User: What does the starting design look like, and how does it sit on its target, a DUF721 domain-containing protein from a Rickettsiales bacterium?

The target sequence is MVKRIKKTKSISSLVPLILKPLKKKKSNELFQIQLYWQKIFNDEVFNFSFPNRIFFHRNLRTLEIKVKEKKIIEISYNSEFILSEINRFFGDKYIQSIKFLKE

The starting minibinder is HHPHESLSERMRRRFIRRVFRLFRQILVDEYERRRRELIAAGASEEAFRELRRELREGLRQLMRAENEMLQ

This is the structural model for those sequences.
């Protein structure tokens, strides 16, 4: 076996390295929440909303969620459910608060 | 075309397609770099065929991964 040949690795061997960030559940948490929004939710939340950004508000890690204007009141009533489902997906209480932004 | 696609589903698909477009560009850029090196070295036609085969395999792997995420 010749480790020196590793310097001329096949182009296709780059693919696992390129895909690695997509497989890390806790790396770039906004990216992960955005990418898996459909898998976390599969109801009205999924159909009318999208996570936009994470920021700190009153020292709480807060997820800003864009919501279709016509559904913002209905979806905001479910904020505790939404928070619990996101944190269940990550296995801890990473997001501490939610704010809704109308589309 | 997905006439009943929700906002969340539309944003997710757009994001996935954008990310994989960037991933494909990474492979193509590396291919072009190596192709220029082969030209400069006066490499055999076999070397160019092997390089193309490597790119096609990589792009196929990316396509499969993208399709799995878009399903």
């Amino acid at each position: 076996m010749v480790k020196r040949i590793k310097k001329t690795k096949s182009i296709s061997s780059l693919v696992p390295l390129i895909l690695k960030p997509l497989k890390k559940k806790k790396s770039n948490e906004l990216f992960q929440i955005q990418l898996y929004w459909q898998k976390i939710f599969n109801d009205e939340v999924f159909n009318f909303s999208f996570p936009n950004r994470i920021f700190f508000h009153r020292n709480l890690r807060t997820l800003e969620i864009k919501v279709k204007e016509k559904k913002i009141i209905e979806i905001s009533y479910n904020s505790e459910f939404i928070l619990s489902e996101i944190n269940r997906f990550f296995g801890d209480k990473y997001i501490q608060s939610i704010k809704f932004l109308k589309e | 075309h997905h006439p009943h696609e929700s906002l969340s589903e539309r944003m997710r698909r757009r994001f996935i397609r954008r990310v994989f477009r960037l991933f494909r560009q990474i492979l193509v850029d590396e291919y072009e770099r190596r192709r220029r090196e082969l030209i400069a070295a006066g490499a055999s036609e076999e070397a160019f065929r092997e390089l193309r085969r490597e790119l096609r395999e990589g792009l196929r792997q990316l396509m499969r991964a993208e399709n799995e995420m878009l399903q």

Advisor: The binder has 71 residues and two helices. The start of its first helix lies near target N47, F50 and K68. Further along, binder F15, F20, F23 and L27, with L62 from the second helix, cover a hydrophobic surface that includes target I11, V15, I18, L19, L22, F31 and L35. All structures and binding outcomes here are computed estimates, not measurements. Each step is compared with the template, the best design so far.

User: What does E9M/L55I do? Binder E9 only grazes target Q38, and binder L55 grazes target I11.

Advisor: It ranks about the same, so the template stays. Binder M9 remains peripheral, while I55 rests more closely against target I11. Exchanging one aliphatic side chain for another there seems to add little.

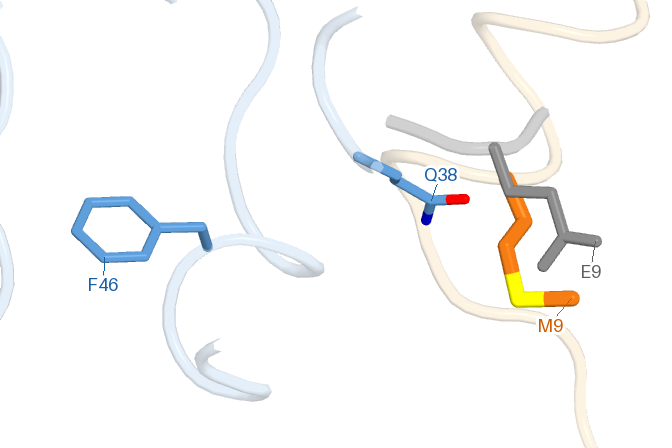
E9M is shown near target Q38 and F46, with the old side chain gray, the new one orange and target residues blue. The close-ups each come from a single predicted structure, whose polar contacts are dashed; the discussion ignores those that don't recur across predictions.

User: Binder G58, in the second helix, lies just within reach of target S12 and V15. What about G58K?

Advisor: It is predicted to weaken binding and is dropped. The variant has no reliable placement on the target. Glycine may leave room for the target's helix that a long, charged lysine takes away.

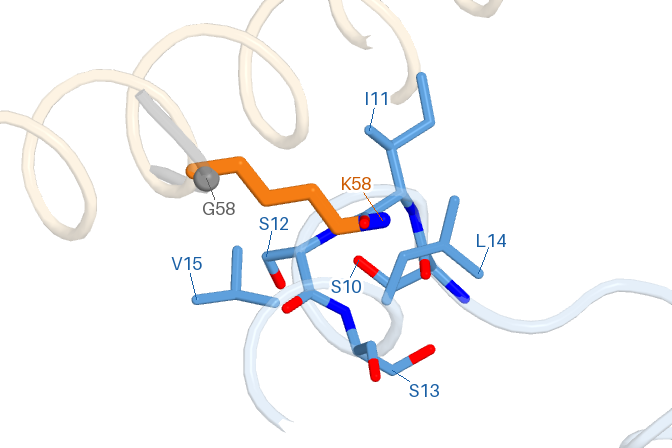
G58K is overlaid on the template's pose near target I11, S12 and V15.

User: And L62A? Binder L62 rests against target V15 and L19.

Advisor: This is a poorer predicted binder, with an uncertain pose, so L62 stays. Alanine is probably too short to fill the space between those two hydrophobic side chains.

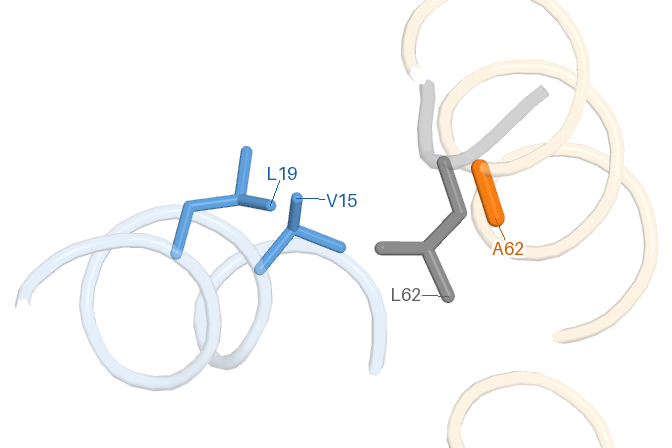
L62A is overlaid on the template's pose beside target V15 and L19.

User: How does F23D/L51Q fare? Binder F23 covers target I18, L19 and L22, and binder L51 touches target I11.

Advisor: It ranks worse and is set aside. No dependable pose emerges. Both mutations put polar groups against hydrophobic surface, and burying aspartate's charge is likely costly, though their effects cannot be separated.

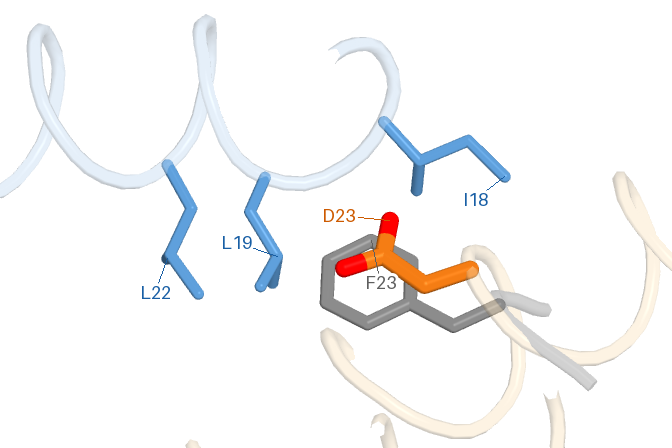
F23D is shown with target I18, L19 and L22.

User: Binder L7 touches target K68 and shares a backbone hydrogen bond with target N47. What happens with L7F?

Advisor: The mutation is predicted to strengthen binding and enters the template. Binder F7 reaches target F48, S49, K66, K68 and E103, while neighboring binder S8 gains hydrogen bonds to target N47 and Q38. The broad ring probably covers the target's strands more fully than leucine, helped by the hydrocarbon stems of the lysines.

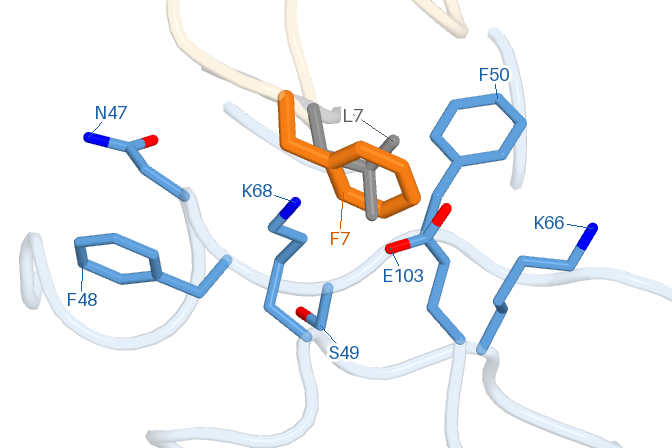
L7F is shown among target F48, S49, K66, K68 and E103.

User: What about V19L/R33K? Binder V19 now touches target F31, while binder R33 has no lasting target contact.

Advisor: The modelled interface deteriorates, and neither mutation is kept. Binder L19 touches target L22 as well as F31, and K33 stays out of contact. Elsewhere, binder F7 loses target K66, and binder S8 loses a backbone hydrogen bond to target Q38. The larger leucine may nudge the helix, but other contacts form too, so the cause is unclear.

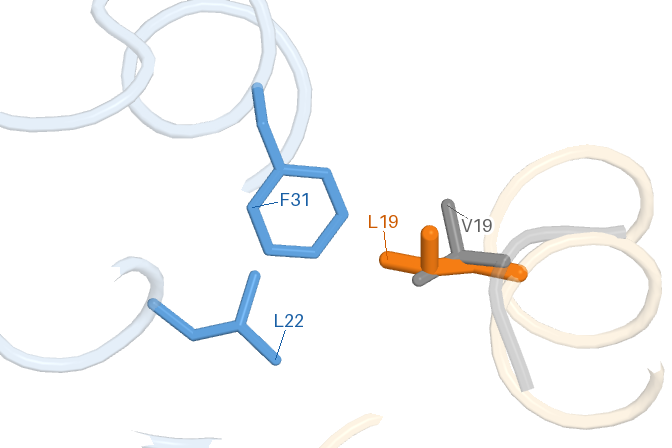
V19L is shown beside target L22 and F31.

User: How about S6T/S8T? Both binder serines touch target N47, and S8 hydrogen-bonds to target Q38 and the backbone of N47 and S49.

Advisor: The pair ranks better and becomes the template. Binder T6 still touches target N47. Binder T8 lies against target Q38 and N47 and hydrogen-bonds to the backbone of target F46, N47 and S49. Threonine keeps the hydroxyl and adds a methyl, which may seat it more snugly, although either mutation could be responsible.

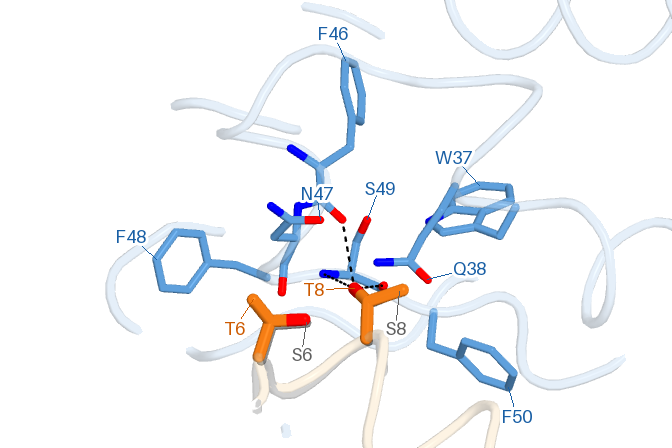
S8T and S6T are shown near target Q38, F46, N47 and S49.

User: Binder L27 contacts target I11, L14, V15 and I18, while binder A41 is away from the interface. What does L27G/A41L do?

Advisor: It is a far poorer predicted binder and is discarded. Binder G27 only brushes target I11, and L41 makes no lasting contact. Removing leucine probably leaves a hydrophobic gap, and glycine may also loosen the helix, though A41L is not tested alone.

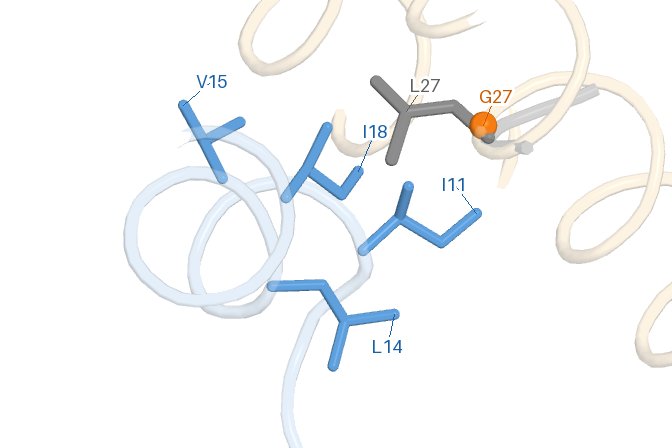
L27G is shown with target I11, L14, V15 and I18.

User: And F7A/G58A? Binder F7 lies across the target's strands, and G58 skims target S12 and V15.

Advisor: This ranks far worse, leaving the template unchanged. Binder A7 hardly reaches target N47 and K68. Binder A58 meets target I11 and S12, while binder L27 loses target I11 and L14. The missing ring is a likely cause, but even a methyl at binder position 58 may push the helices apart.

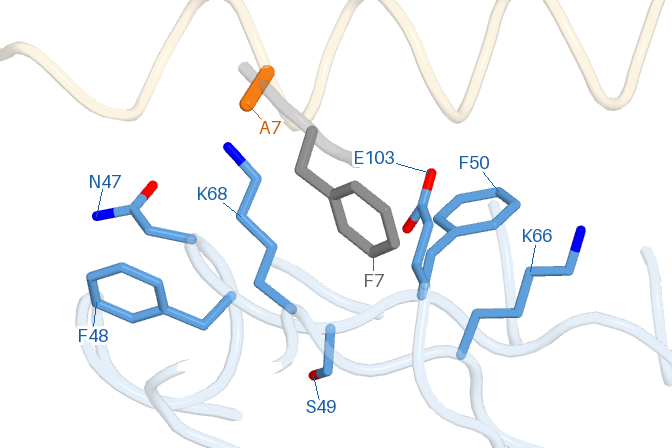
F7A is shown among target N47, F48, S49, K66, K68 and E103.

User: What comes of T6W/L51W, given that binder T6 touches target N47 and binder L51 touches target I11?

Advisor: It is predicted to weaken binding greatly and is not kept. The binder has no well-defined position. Tryptophan may be too bulky at either site or both.

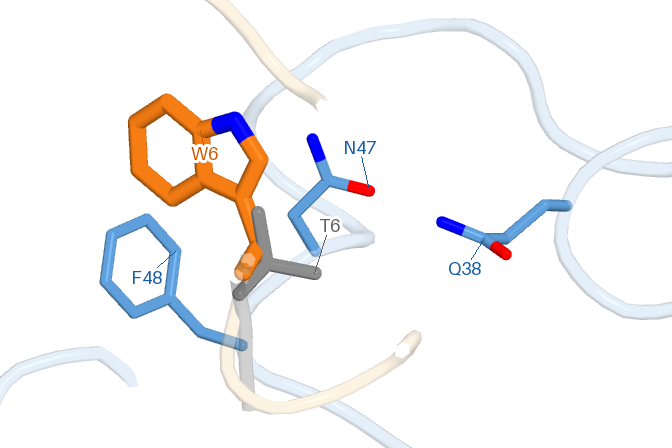
T6W is overlaid on the template's pose near target Q38, N47 and F48.

User: What about F7Q/R34L? Binder F7 spans target F48, S49, K66, K68 and E103. Binder R34 touches target T8 and I11 and hydrogen-bonds to the backbone of target K9.

Advisor: The modelled interface deteriorates sharply, so both original residues stay. The pose is uncertain. Glutamine lacks the ring's flat hydrophobic face, and leucine cannot make arginine's side-chain hydrogen bond, so the binder may lose a hold at each end.

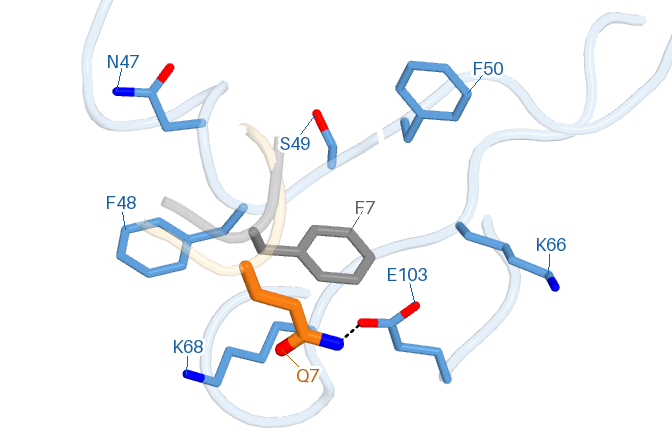
F7Q is shown near target F48, S49, K66, K68 and E103.

User: Binder T8 touches target Q38 and N47 and hydrogen-bonds to the nearby target backbone. How does T8F fare?

Advisor: It ranks worse and is dropped. Binder F8 adds contacts with target W37 and F50 and keeps the backbone bond to target N47, but it has no hydroxyl for side-chain hydrogen bonds. Binder R12 and I16 lose target L35, and binder V19 loses target F31. The ring's bulk may lift this stretch of helix away.

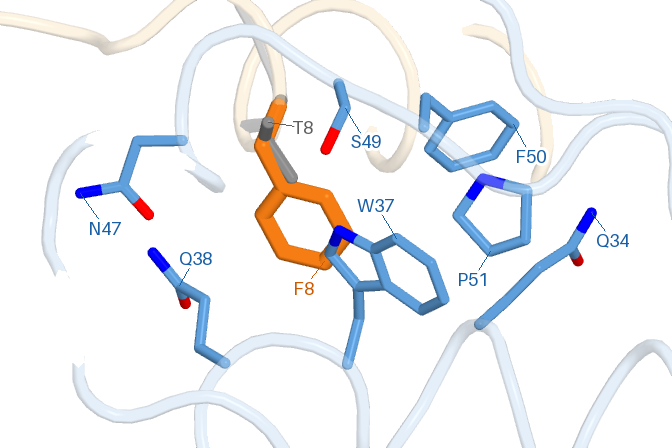
T8F is shown among target W37, Q38, N47 and F50.

User: And I16F/E54I? Binder I16 touches target L35. Binder E54 touches target S10 and I11 and hydrogen-bonds to the latter's backbone.

Advisor: The result is a much poorer predicted binder, without a trustworthy pose, and the template stands. Isoleucine cannot replace glutamate's side-chain hydrogen bond at the start of the target's helix, and phenylalanine may crowd target L35. Either could explain the loss.

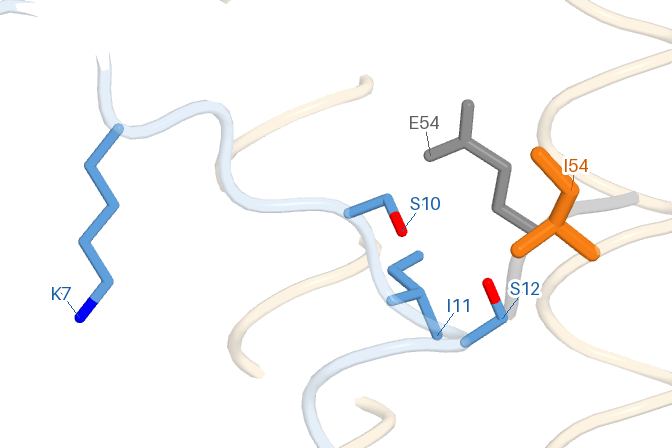
E54I is shown near target S10, I11 and S12.

User: What does T8G/R12F do? Binder T8 bonds to the backbone of target F46, N47 and S49. Binder R12 touches target F50 and bonds to the backbone of target L35.

Advisor: The modelled interface improves, and both mutations join the template. Binder G8 retains only the backbone bond to target N47, while binder F12 settles against target L35 and F50. Binder F7 gains target V67 and a backbone bond to target N47, and binder E9 meets target F46. Glycine may allow a closer approach while the new ring buries hydrophobic surface, together outweighing the lost hydrogen bonds.

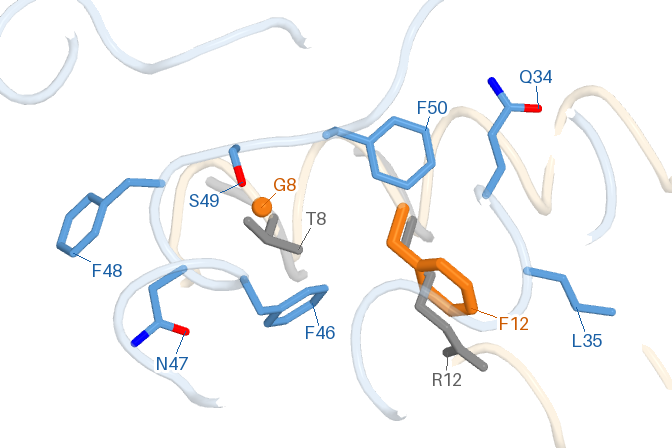
T8G and R12F are shown near target L35, F46, N47 and F50.

User: How about T6S/F12E, with binder T6 against target N47 and binder F12 against target L35 and F50?

Advisor: It ranks much worse and is not carried forward. Binder S6 hydrogen-bonds to target N47, but E12 makes only glancing contacts, and binder F7 loses target K66 and V67. Since earlier templates accommodate serine, the likelier problem is replacing a ring with a carboxylate among hydrophobic neighbors.

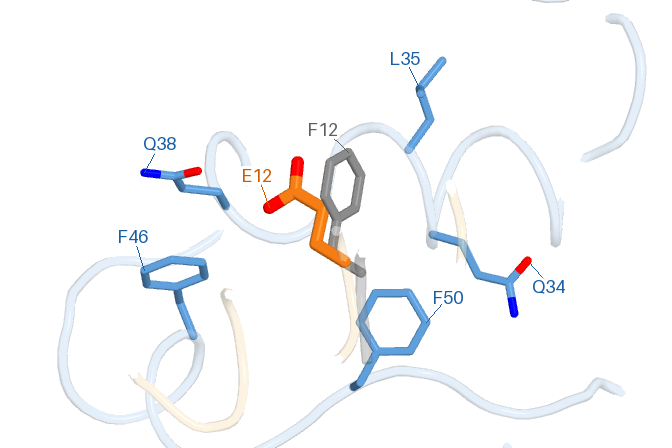
F12E is shown near target L35, Q38, F46 and F50.

User: Binder E9 touches target F46, and binder M11 touches target F50. What happens with E9Q/M11N?

Advisor: This is a better predicted binder and becomes the template. Binder Q9 and N11 keep those contacts, and N11 adds a hydrogen bond to target K66. That bond may help, as may removing a charge beside target F46, but neither mutation is isolated.

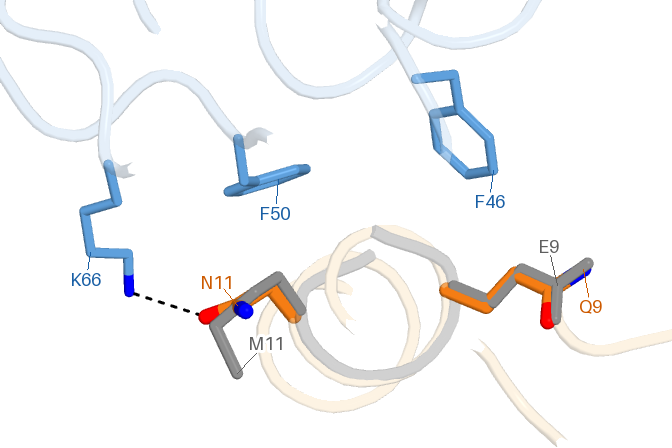
M11N and E9Q are shown with target F46, F50 and K66.

User: What about F23I/M69R? Binder F23 spans target I18, L19 and L22, and binder M69 also touches target L22.

Advisor: The pair is predicted to weaken binding substantially and is left out. Binder I23 reaches only target I18, R69 moves to target L35, and binder A65 loses target L19. Uncovering target L19 and L22 is the probable cost, suggesting that reach matters as well as hydrophobicity.

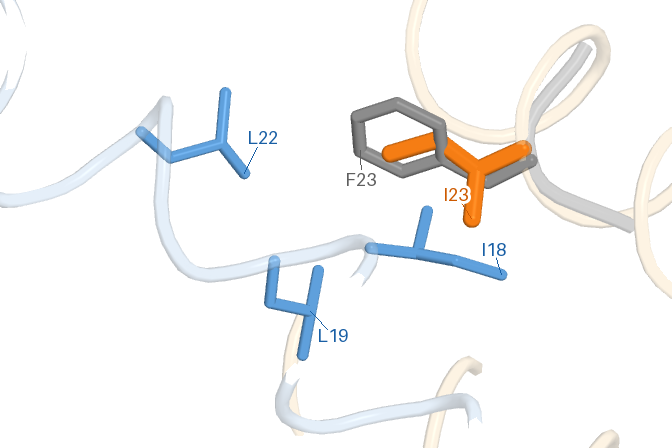
F23I is shown with target I18, L19 and L22.

User: And D29N/Q61M? Binder D29 has no lasting target contact, and binder Q61 touches target V15.

Advisor: The ranking is essentially unchanged, as is the template. Binder N29 stays clear of the target, and M61 still touches target V15. This edge of the interface seems to accept a long side chain, polar or not.

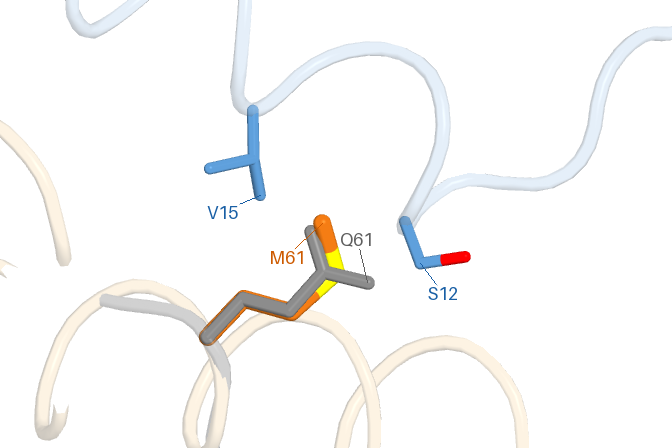
Q61M is shown beside target S12 and V15.

User: How does Q9D/G58R fare? Binder Q9 rests against target F46, and G58 lies just beside target S12 and V15.

Advisor: The modelled interface deteriorates severely, and the mutations are dropped. The pose shifts: binder D9 scarcely reaches target F46, and R58 has no lasting contact. Binder F20 loses target L19 and L22, and binder F23 loses target L19. Arginine probably cannot fit in glycine's space, consistent with G58K, though the short, charged aspartate may contribute.

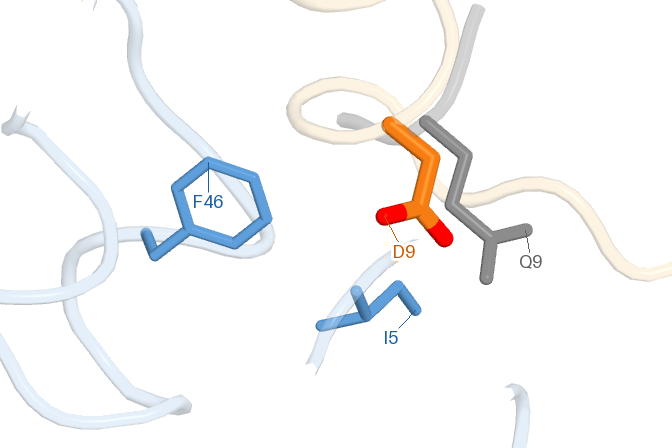
Q9D is shown near target I5 and F46, with the old binder overlaid on the new pose.

User: Which design comes out best overall?

Advisor: The one carrying S6T/L7F/S8G/E9Q/M11N/R12F. It ranks far better than the start and has a confidently predicted interface.

Its sequence is HHPHETFGQRNFRRFIRRVFRLFRQILVDEYERRRRELIAAGASEEAFRELRRELREGLRQLMRAENEMLQ

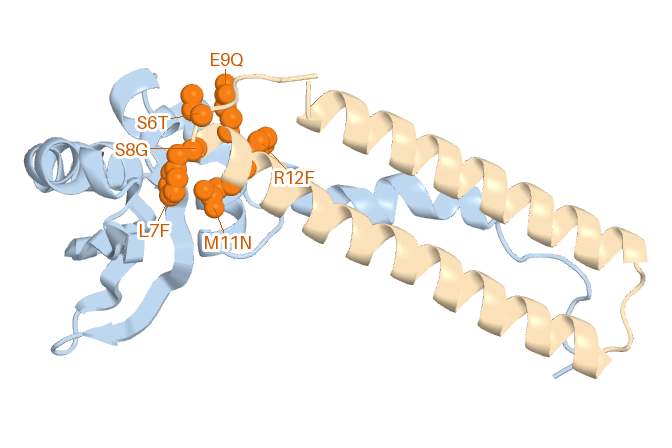
The final complex shows the target in pale blue, the binder in pale orange and side chains that differ from the start as orange spheres.

User: So what does this target want from a binder?

Advisor: The predictions favor a close fit at two regions. Around the target's strands, they favor an aromatic ring at binder position 7, reaching target F48, K66, V67 and K68, and another at binder position 12, against target L35, F46 and F50. A small residue at binder position 8 appears to suit the backbone approach to target N47. Neutral amides at binder positions 9 and 11 are favored as a pair, the latter bonding to target K66.

Along the target's helix from I11 to L22, they favor large hydrophobic side chains, as in binder F23, L27 and L62, with glycine at binder position 58. Binder R34 and E54 supply hydrogen bonds to the target backbone that look worth keeping.

The predictions argue against bulk at binder positions 8 and 58, acidic residues at 12 and 23, and shortening the hydrophobic anchors. Much of that evidence comes from paired mutations, so the clearest single-position lessons are the predicted preferences for binder F7 over leucine, L62 over alanine, G58 over lysine, and threonine over phenylalanine at binder position 8.